Designing a minibinder for an Ada DNA repair metal-binding domain

The binder covers a surface formed by a short helical stretch of the target and the neighbouring strands and loops, where nonpolar side chains lie among arginines. The target is an Ada DNA repair metal-binding domain-containing protein, and the 68-residue binder meets it mainly through helices 1 and 3.

Target sequence: MTPARTYTLLSAAGSYSSTTPGTLGGHRRSRIYGRLDCPSALRAIARGGYVQHRVFFADESTAVEAGYRPCGVCMREAYAAWKRAAR

Starting binder: SREEMENIIDTLEDIAGAIKSPRARRKLLAMIREFRRMVRAGGPGALAMMRMKVAKFAEENEEEMEKS

In silico complex, binder last:
Amino acid sequence: MTPARTYTLLSAAGSYSSTTPGTLGGHRRSRIYGRLDCPSALRAIARGGYVQHRVFFADESTAVEAGYRPCGVCMREAYAAWKRAAR
Amino acid sequence: SREEMENIIDTLEDIAGAIKSPRARRKLLAMIREFRRMVRAGGPGALAMMRMKVAKFAEENEEEMEKS
Repeated sequence: MTPARTYTLLSAAGSYSSTTPGTLGGHRRSRIYGRLDCPSALRAIARGGYVQHRVFFADESTAVEAGYRPCGVCMREAYAAWKRAAR
Repeated sequence: SREEMENIIDTLEDIAGAIKSPRARRKLLAMIREFRRMVRAGGPGALAMMRMKVAKFAEENEEEMEKS
């Protein structure tokens, strides 16, 4: 039996441990969230320096409540809506 | 550094747990196994090789996203 993996996720209240993996990723310096497989995020991981700022969210509403904005590359529709609301 | 390599692996494992595509998840899991062996071996250039393989995976994901 493989032991259950735990994940560190982020919320508006802070970090917490979960047995369910996050569905979205974020960068705490830029405050941008996006898909876990976003090519821009993966390239940043490959370059180094990105991983130490990477955070994970259970869902989009959690990311938004934590003060993060959608990625303009992999979350195009959410980003467009966010831009309209910010005007 | 070994710390940076471990951080990359941990991040990739979190991604693998959430990825929906079985093909992409299988590739990612295989890549993670290879990376863990490279960290245990501790050879020169392991980090650079890991970074190169992650960049290749990113390129593949970008191509798949453009097709959807």

All structures and outcomes here are computed predictions, untested by experiment. Each variant is made from the running best and compared with it.

Is the Ala55Pro variant predicted to gain or lose affinity?

Result: It loses affinity. Ala55, in binder helix 3, only grazes target Ala46, and the variant has no reliable pose. Proline lacks a backbone amide hydrogen and probably distorts the helix.

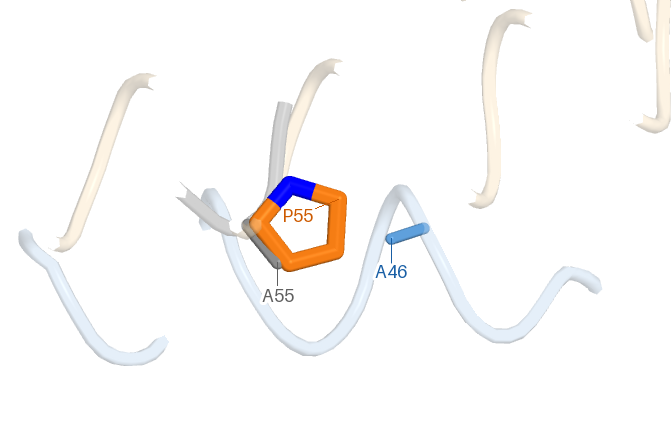
Ala55Pro near target Ala46, with the old side chain gray, the new one orange and target residues blue. Each close-up shows one of several predicted models, with close polar atoms joined by dashes; the discussion ignores those that don't recur across predictions.

Weaker or stronger in the model: the binder with Ala58Asp?

Result: Weaker. Ala58, in helix 3, rests against target Pro39 and Leu42. With aspartate, the binder cannot be placed confidently, perhaps because a charge is costly to bury against these nonpolar residues.

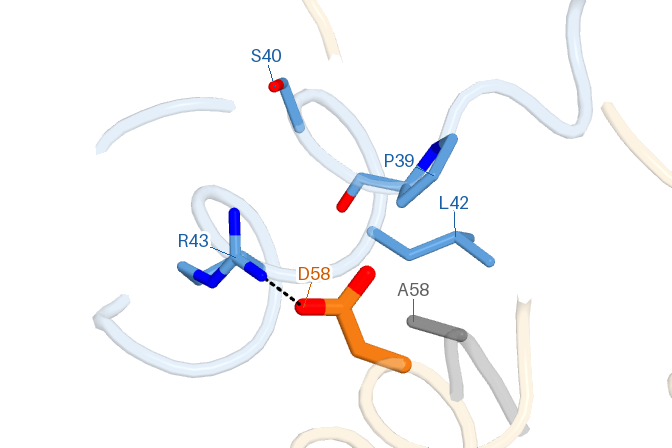
Ala58Asp beside target Pro39, Leu42 and Arg43.

True or false: Thr11Ser is expected to favor binding.

Result: True, by a wide margin, and this becomes the running best. Thr11, in helix 1, only brushes target Ile45, Val51 and Arg54, whereas serine settles against Ile45. Binder Val54 gains target Leu42 and binder Ala58 gains Arg43, while binder Asn61 loses Leu42. Removing a methyl group may let both helices seat better.

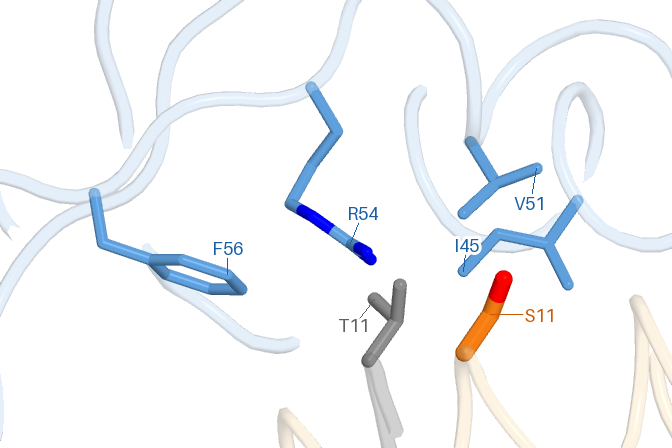
Thr11Ser among target Ile45, Val51, Arg54 and Phe56.

Going by the predictions, should Leu12Met with Glu62Tyr be avoided?

Result: Yes, binding drops sharply, and no dependable pose emerges. Leu12, in helix 1, has little contact with target Leu42. Glu62, in helix 3, lies against target Pro39 and forms a salt bridge with Arg43. Tyrosine cannot supply that charge, a plausible cause, though neither replacement is tested alone.

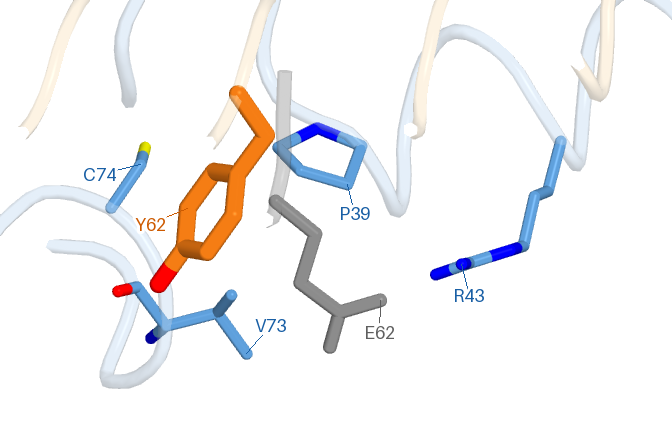
Glu62Tyr near target Pro39 and Arg43, with the variant laid onto the earlier design's pose.

Does Gly17Glu with Met65Glu improve modelled binding, or is it a liability?

Result: Neither; it is about neutral and is not kept. In helix 1, Gly17 makes little contact, while Glu17 forms a salt bridge with target Arg5. In helix 3, Met65 lies against target Arg35, Pro39 and Cys74; Glu65 pairs with Arg35 and keeps Cys74 but gives up Pro39. Binder Ala58 also loses Arg43. The new charge pairs may merely offset the lost packing.

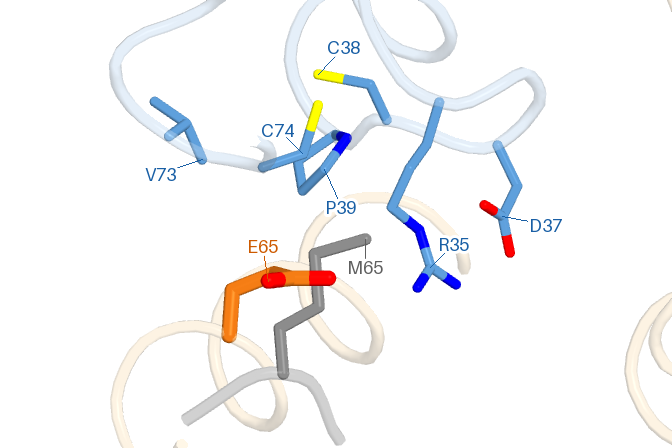
Met65Glu near target Arg35, Pro39 and Cys74.

Is Gly17Asn with Glu59Lys predicted to hold the target more firmly?

Result: Yes, more firmly, and both replacements are carried forward. Asn17 packs against target Arg5, which glycine hardly reaches. Position 59, in helix 3, only skims target Arg43 before and after, and binder Ala58 loses its contact with that arginine. Replacing flexible glycine could steady helix 1, but the credit cannot be divided between the two changes.

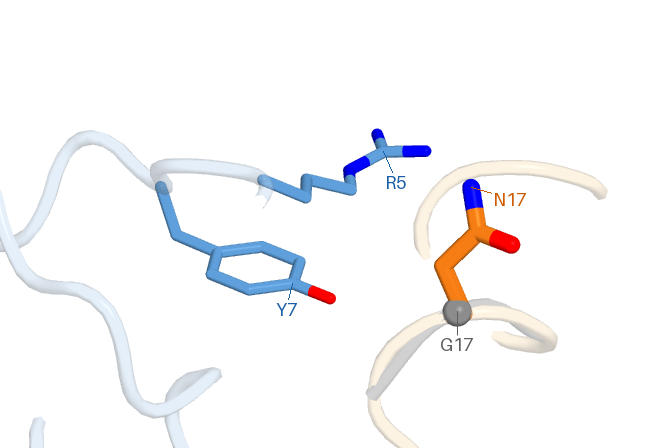
Gly17Asn beside target Arg5 and Tyr7.

Does the Arg51Tyr variant gain or lose predicted affinity?

Result: It loses a great deal. Arg51, in binder helix 3, lies against target Ala46 and hydrogen-bonds to its backbone. The tyrosine variant has no trustworthy pose, suggesting that a rigid ring cannot stand in for arginine's long, flexible hydrogen-bond donor.

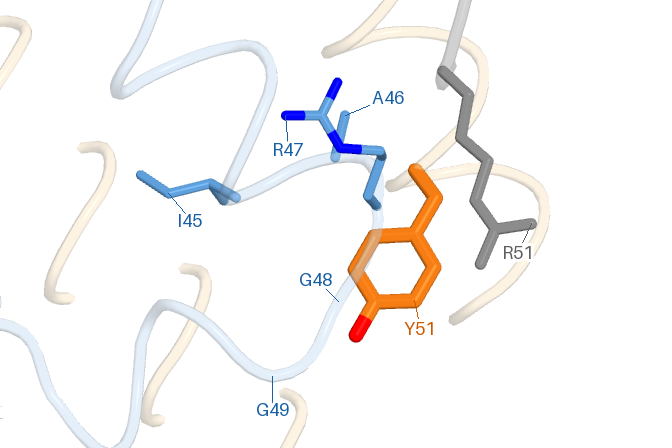
Arg51Tyr near target Ile45, Ala46 and Arg47.

Is the binder with Ala18Val and Phe57Tyr expected to bind more weakly or more strongly?

Result: More weakly. In helix 1, Ala18 only grazes the target, while valine presses against its Tyr7, Pro21 and Leu36. In helix 3, either ring at 57 contacts target Leu42. The contacts do not explain the loss; valine's poorer fit to a helix or a buried tyrosine hydroxyl could contribute.

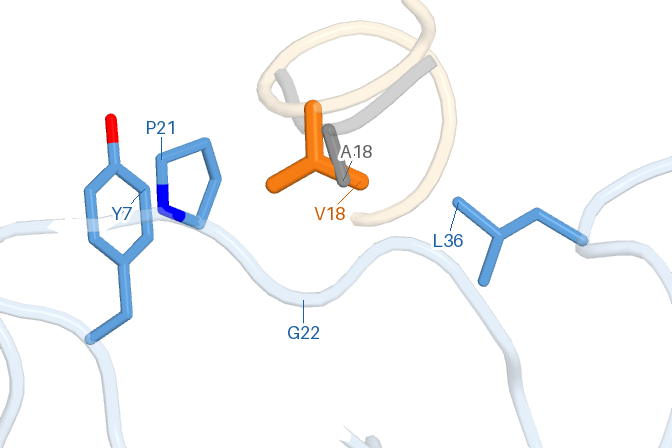
Ala18Val among target Tyr7, Pro21, Gly22 and Leu36.

True or false: Asn17Ala would favor binding in the model.

Result: False; binding is essentially unaffected, and Asn17 stays. Alanine gives up the packing against target Arg5, while binder Ser11 gains a hydrogen bond to target Arg54 and binder Ala18 meets Pro21. The asparagine side chain therefore seems dispensable.

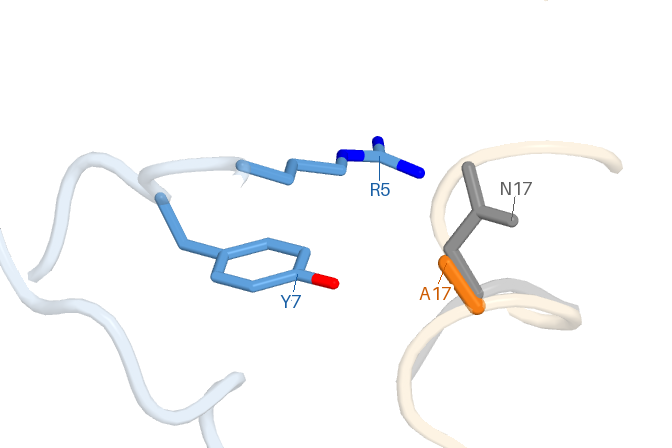
Asn17Ala beside target Arg5 and Tyr7.

Do the predictions argue for avoiding Asn17Tyr?

Result: Yes, binding drops. Tyrosine leaves target Arg5 for Pro21 and Leu36 and hydrogen-bonds to the Gly22 backbone. The backbone of binder Ser11 gains a hydrogen bond to target Arg54, but binder Asp14 loses its packing against that arginine and binder Val54 loses Leu42. Accommodating the ring may shift the binder at a cost elsewhere.

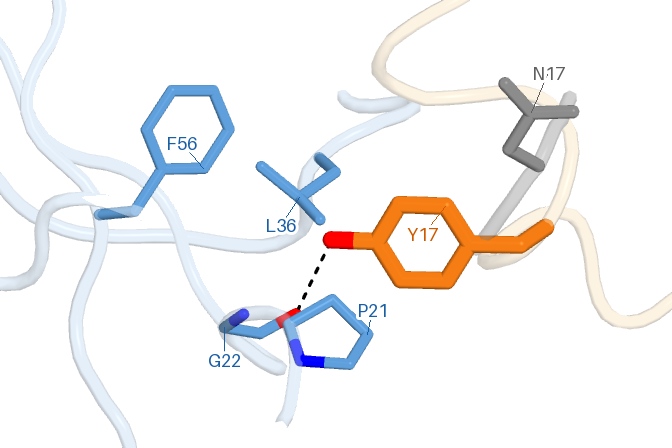
Asn17Tyr near target Pro21, Gly22 and Leu36, with the old binder laid onto the new pose.

Is Ile15Ala with Asn17Ala a predicted improvement or a liability?

Result: It is a severe liability, leaving the pose uncertain. In helix 1 of the running best, Ile15 packs against target Leu36 and Asn17 against Arg5. Since Asn17Ala alone is neutral, the likely cause is the loss of isoleucine's nonpolar bulk.

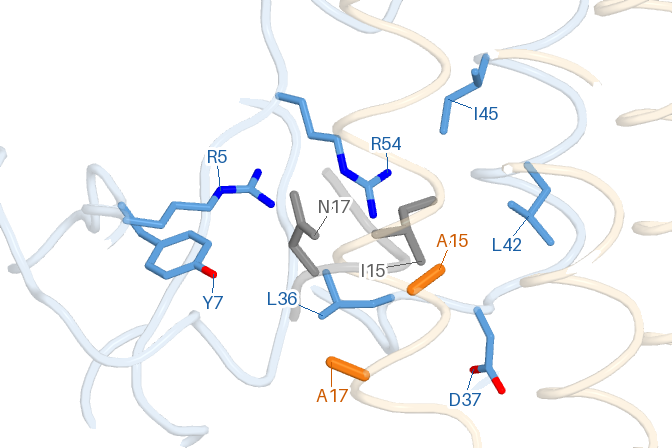
Ile15Ala and Asn17Ala near target Arg5, Leu36, Leu42 and Ile45.

Would Ile15Tyr leave the target more firmly bound in the model?

Result: No, far less firmly, with no convincing placement of the binder. The space isoleucine occupies beside target Leu36 may not accept a large ring with a polar tip.

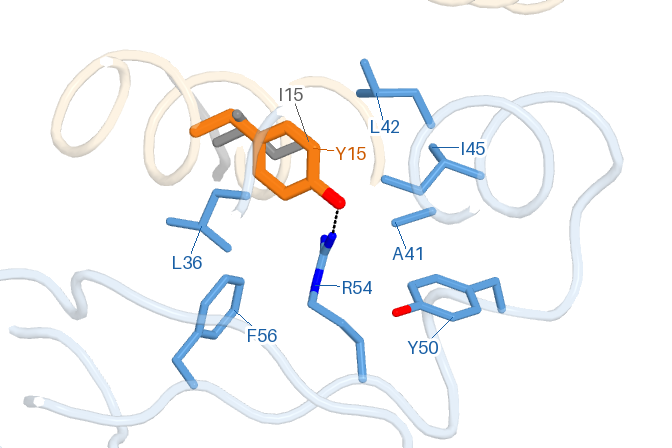
Ile15Tyr among target Leu36, Leu42, Ile45 and Phe56.

Is the Asp10Gln variant expected to gain or lose affinity?

Result: It gains affinity and becomes the running best. Neither residue at this helix 1 position touches the target consistently, so contacts offer no explanation. Glutamine suits helices better than aspartate and removes a negative charge near binder Glu6 and Asp14, which may stabilize the helix.

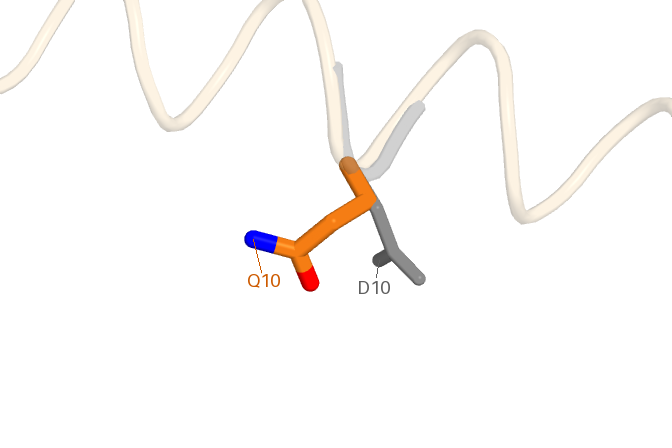
Asp10Gln, with no target residue close enough to be drawn.

Weaker or stronger, as computed: the binder with Ile15Thr?

Result: Much weaker. Threonine still contacts target Leu36 and adds a hydrogen bond to Arg54, while binder Ser11 moves from target Ile45 to Val51. The new bond apparently cannot make up for a smaller, more polar side chain. Together with alanine and tyrosine, this points to a site that needs both the right size and nonpolar character.

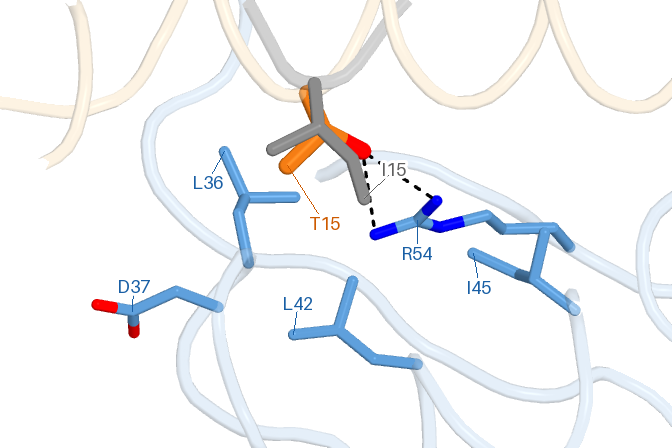
Ile15Thr near target Leu36, Ile45 and Arg54.

True or false: Val54Ile is predicted to favor binding.

Result: False; it disfavors binding. Both side chains at this helix 3 position lie against target Leu42 and Ala46, so the contacts do not reveal why. The extra carbon may crowd an already snug fit.

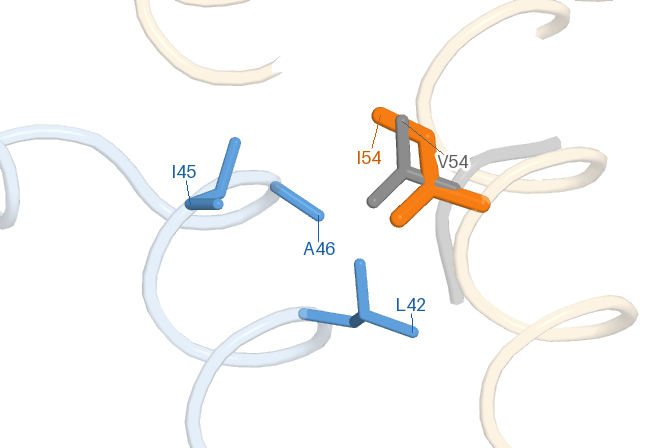
Val54Ile against target Leu42, Ile45 and Ala46.

On the model's evidence, should Glu66Met be avoided?

Result: Yes, binding drops. Glu66, in helix 3, only just reaches target Arg76, while methionine packs against Pro39 and Cys74. Binder Met65 already covers these residues, so the added packing may be worth less than a negative charge near the target's arginines.

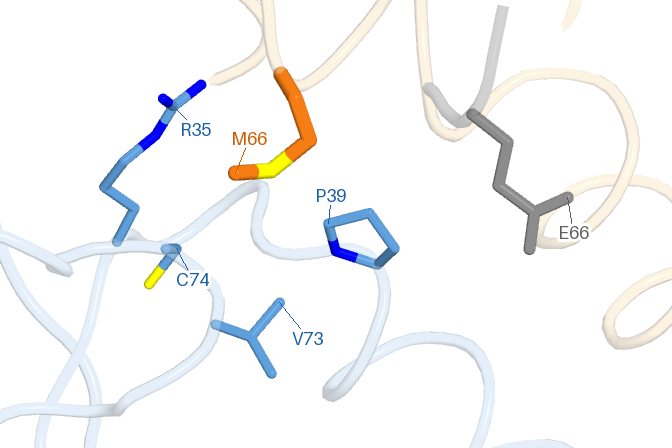
Glu66Met near target Arg35, Pro39 and Cys74, with the old binder laid onto the new pose.

The best design overall carries Asp10Gln, Thr11Ser, Gly17Asn and Glu59Lys. It has a confidently modelled interface and is predicted to bind far better than the starting binder.

Final binder: SREEMENIIQSLEDIANAIKSPRARRKLLAMIREFRRMVRAGGPGALAMMRMKVAKFAKENEEEMEKS

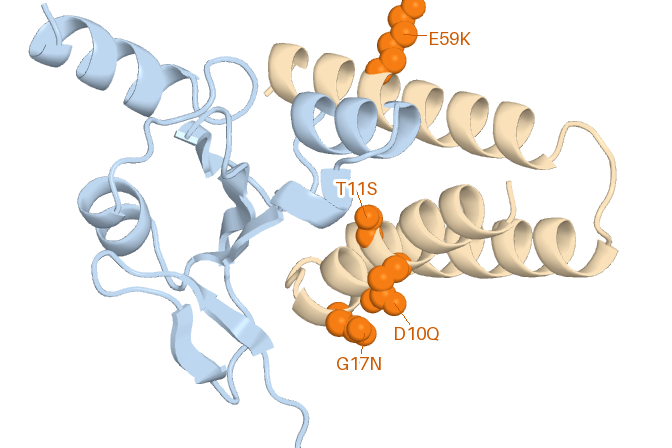
The final complex, with the target pale blue, the binder pale orange and side chains that differ from the start as orange spheres.

What does this target want from a binder? The predictions favor a close nonpolar fit over its Leu36, Pro39, Leu42, Ile45 and Ala46. In helix 1, that means a small serine at 11 against Ile45 and isoleucine at 15 against Leu36, supported by binder Ile8 and Ile19. In helix 3, it means valine at 54, phenylalanine at 57 and alanine at 58 around Leu42, with Met65 over Pro39 and Cys74.

Polar contacts border this patch. Binder Arg51 and Asn61 hydrogen-bond to the backbones of target Ala46 and Asp37, while binder Asp14 and Glu62 pair with target Arg54 and Arg43. Of these, only Arg51 is tested alone. The predictions also favor glutamine over aspartate at binder position 10, and accept asparagine or alanine at 17.

They disfavor proline at binder position 55, aspartate at 58, tyrosine at 17 or 51, isoleucine at 54, methionine at 66, and every replacement tried for Ile15. On this surface, an added contact does not by itself mean better predicted binding.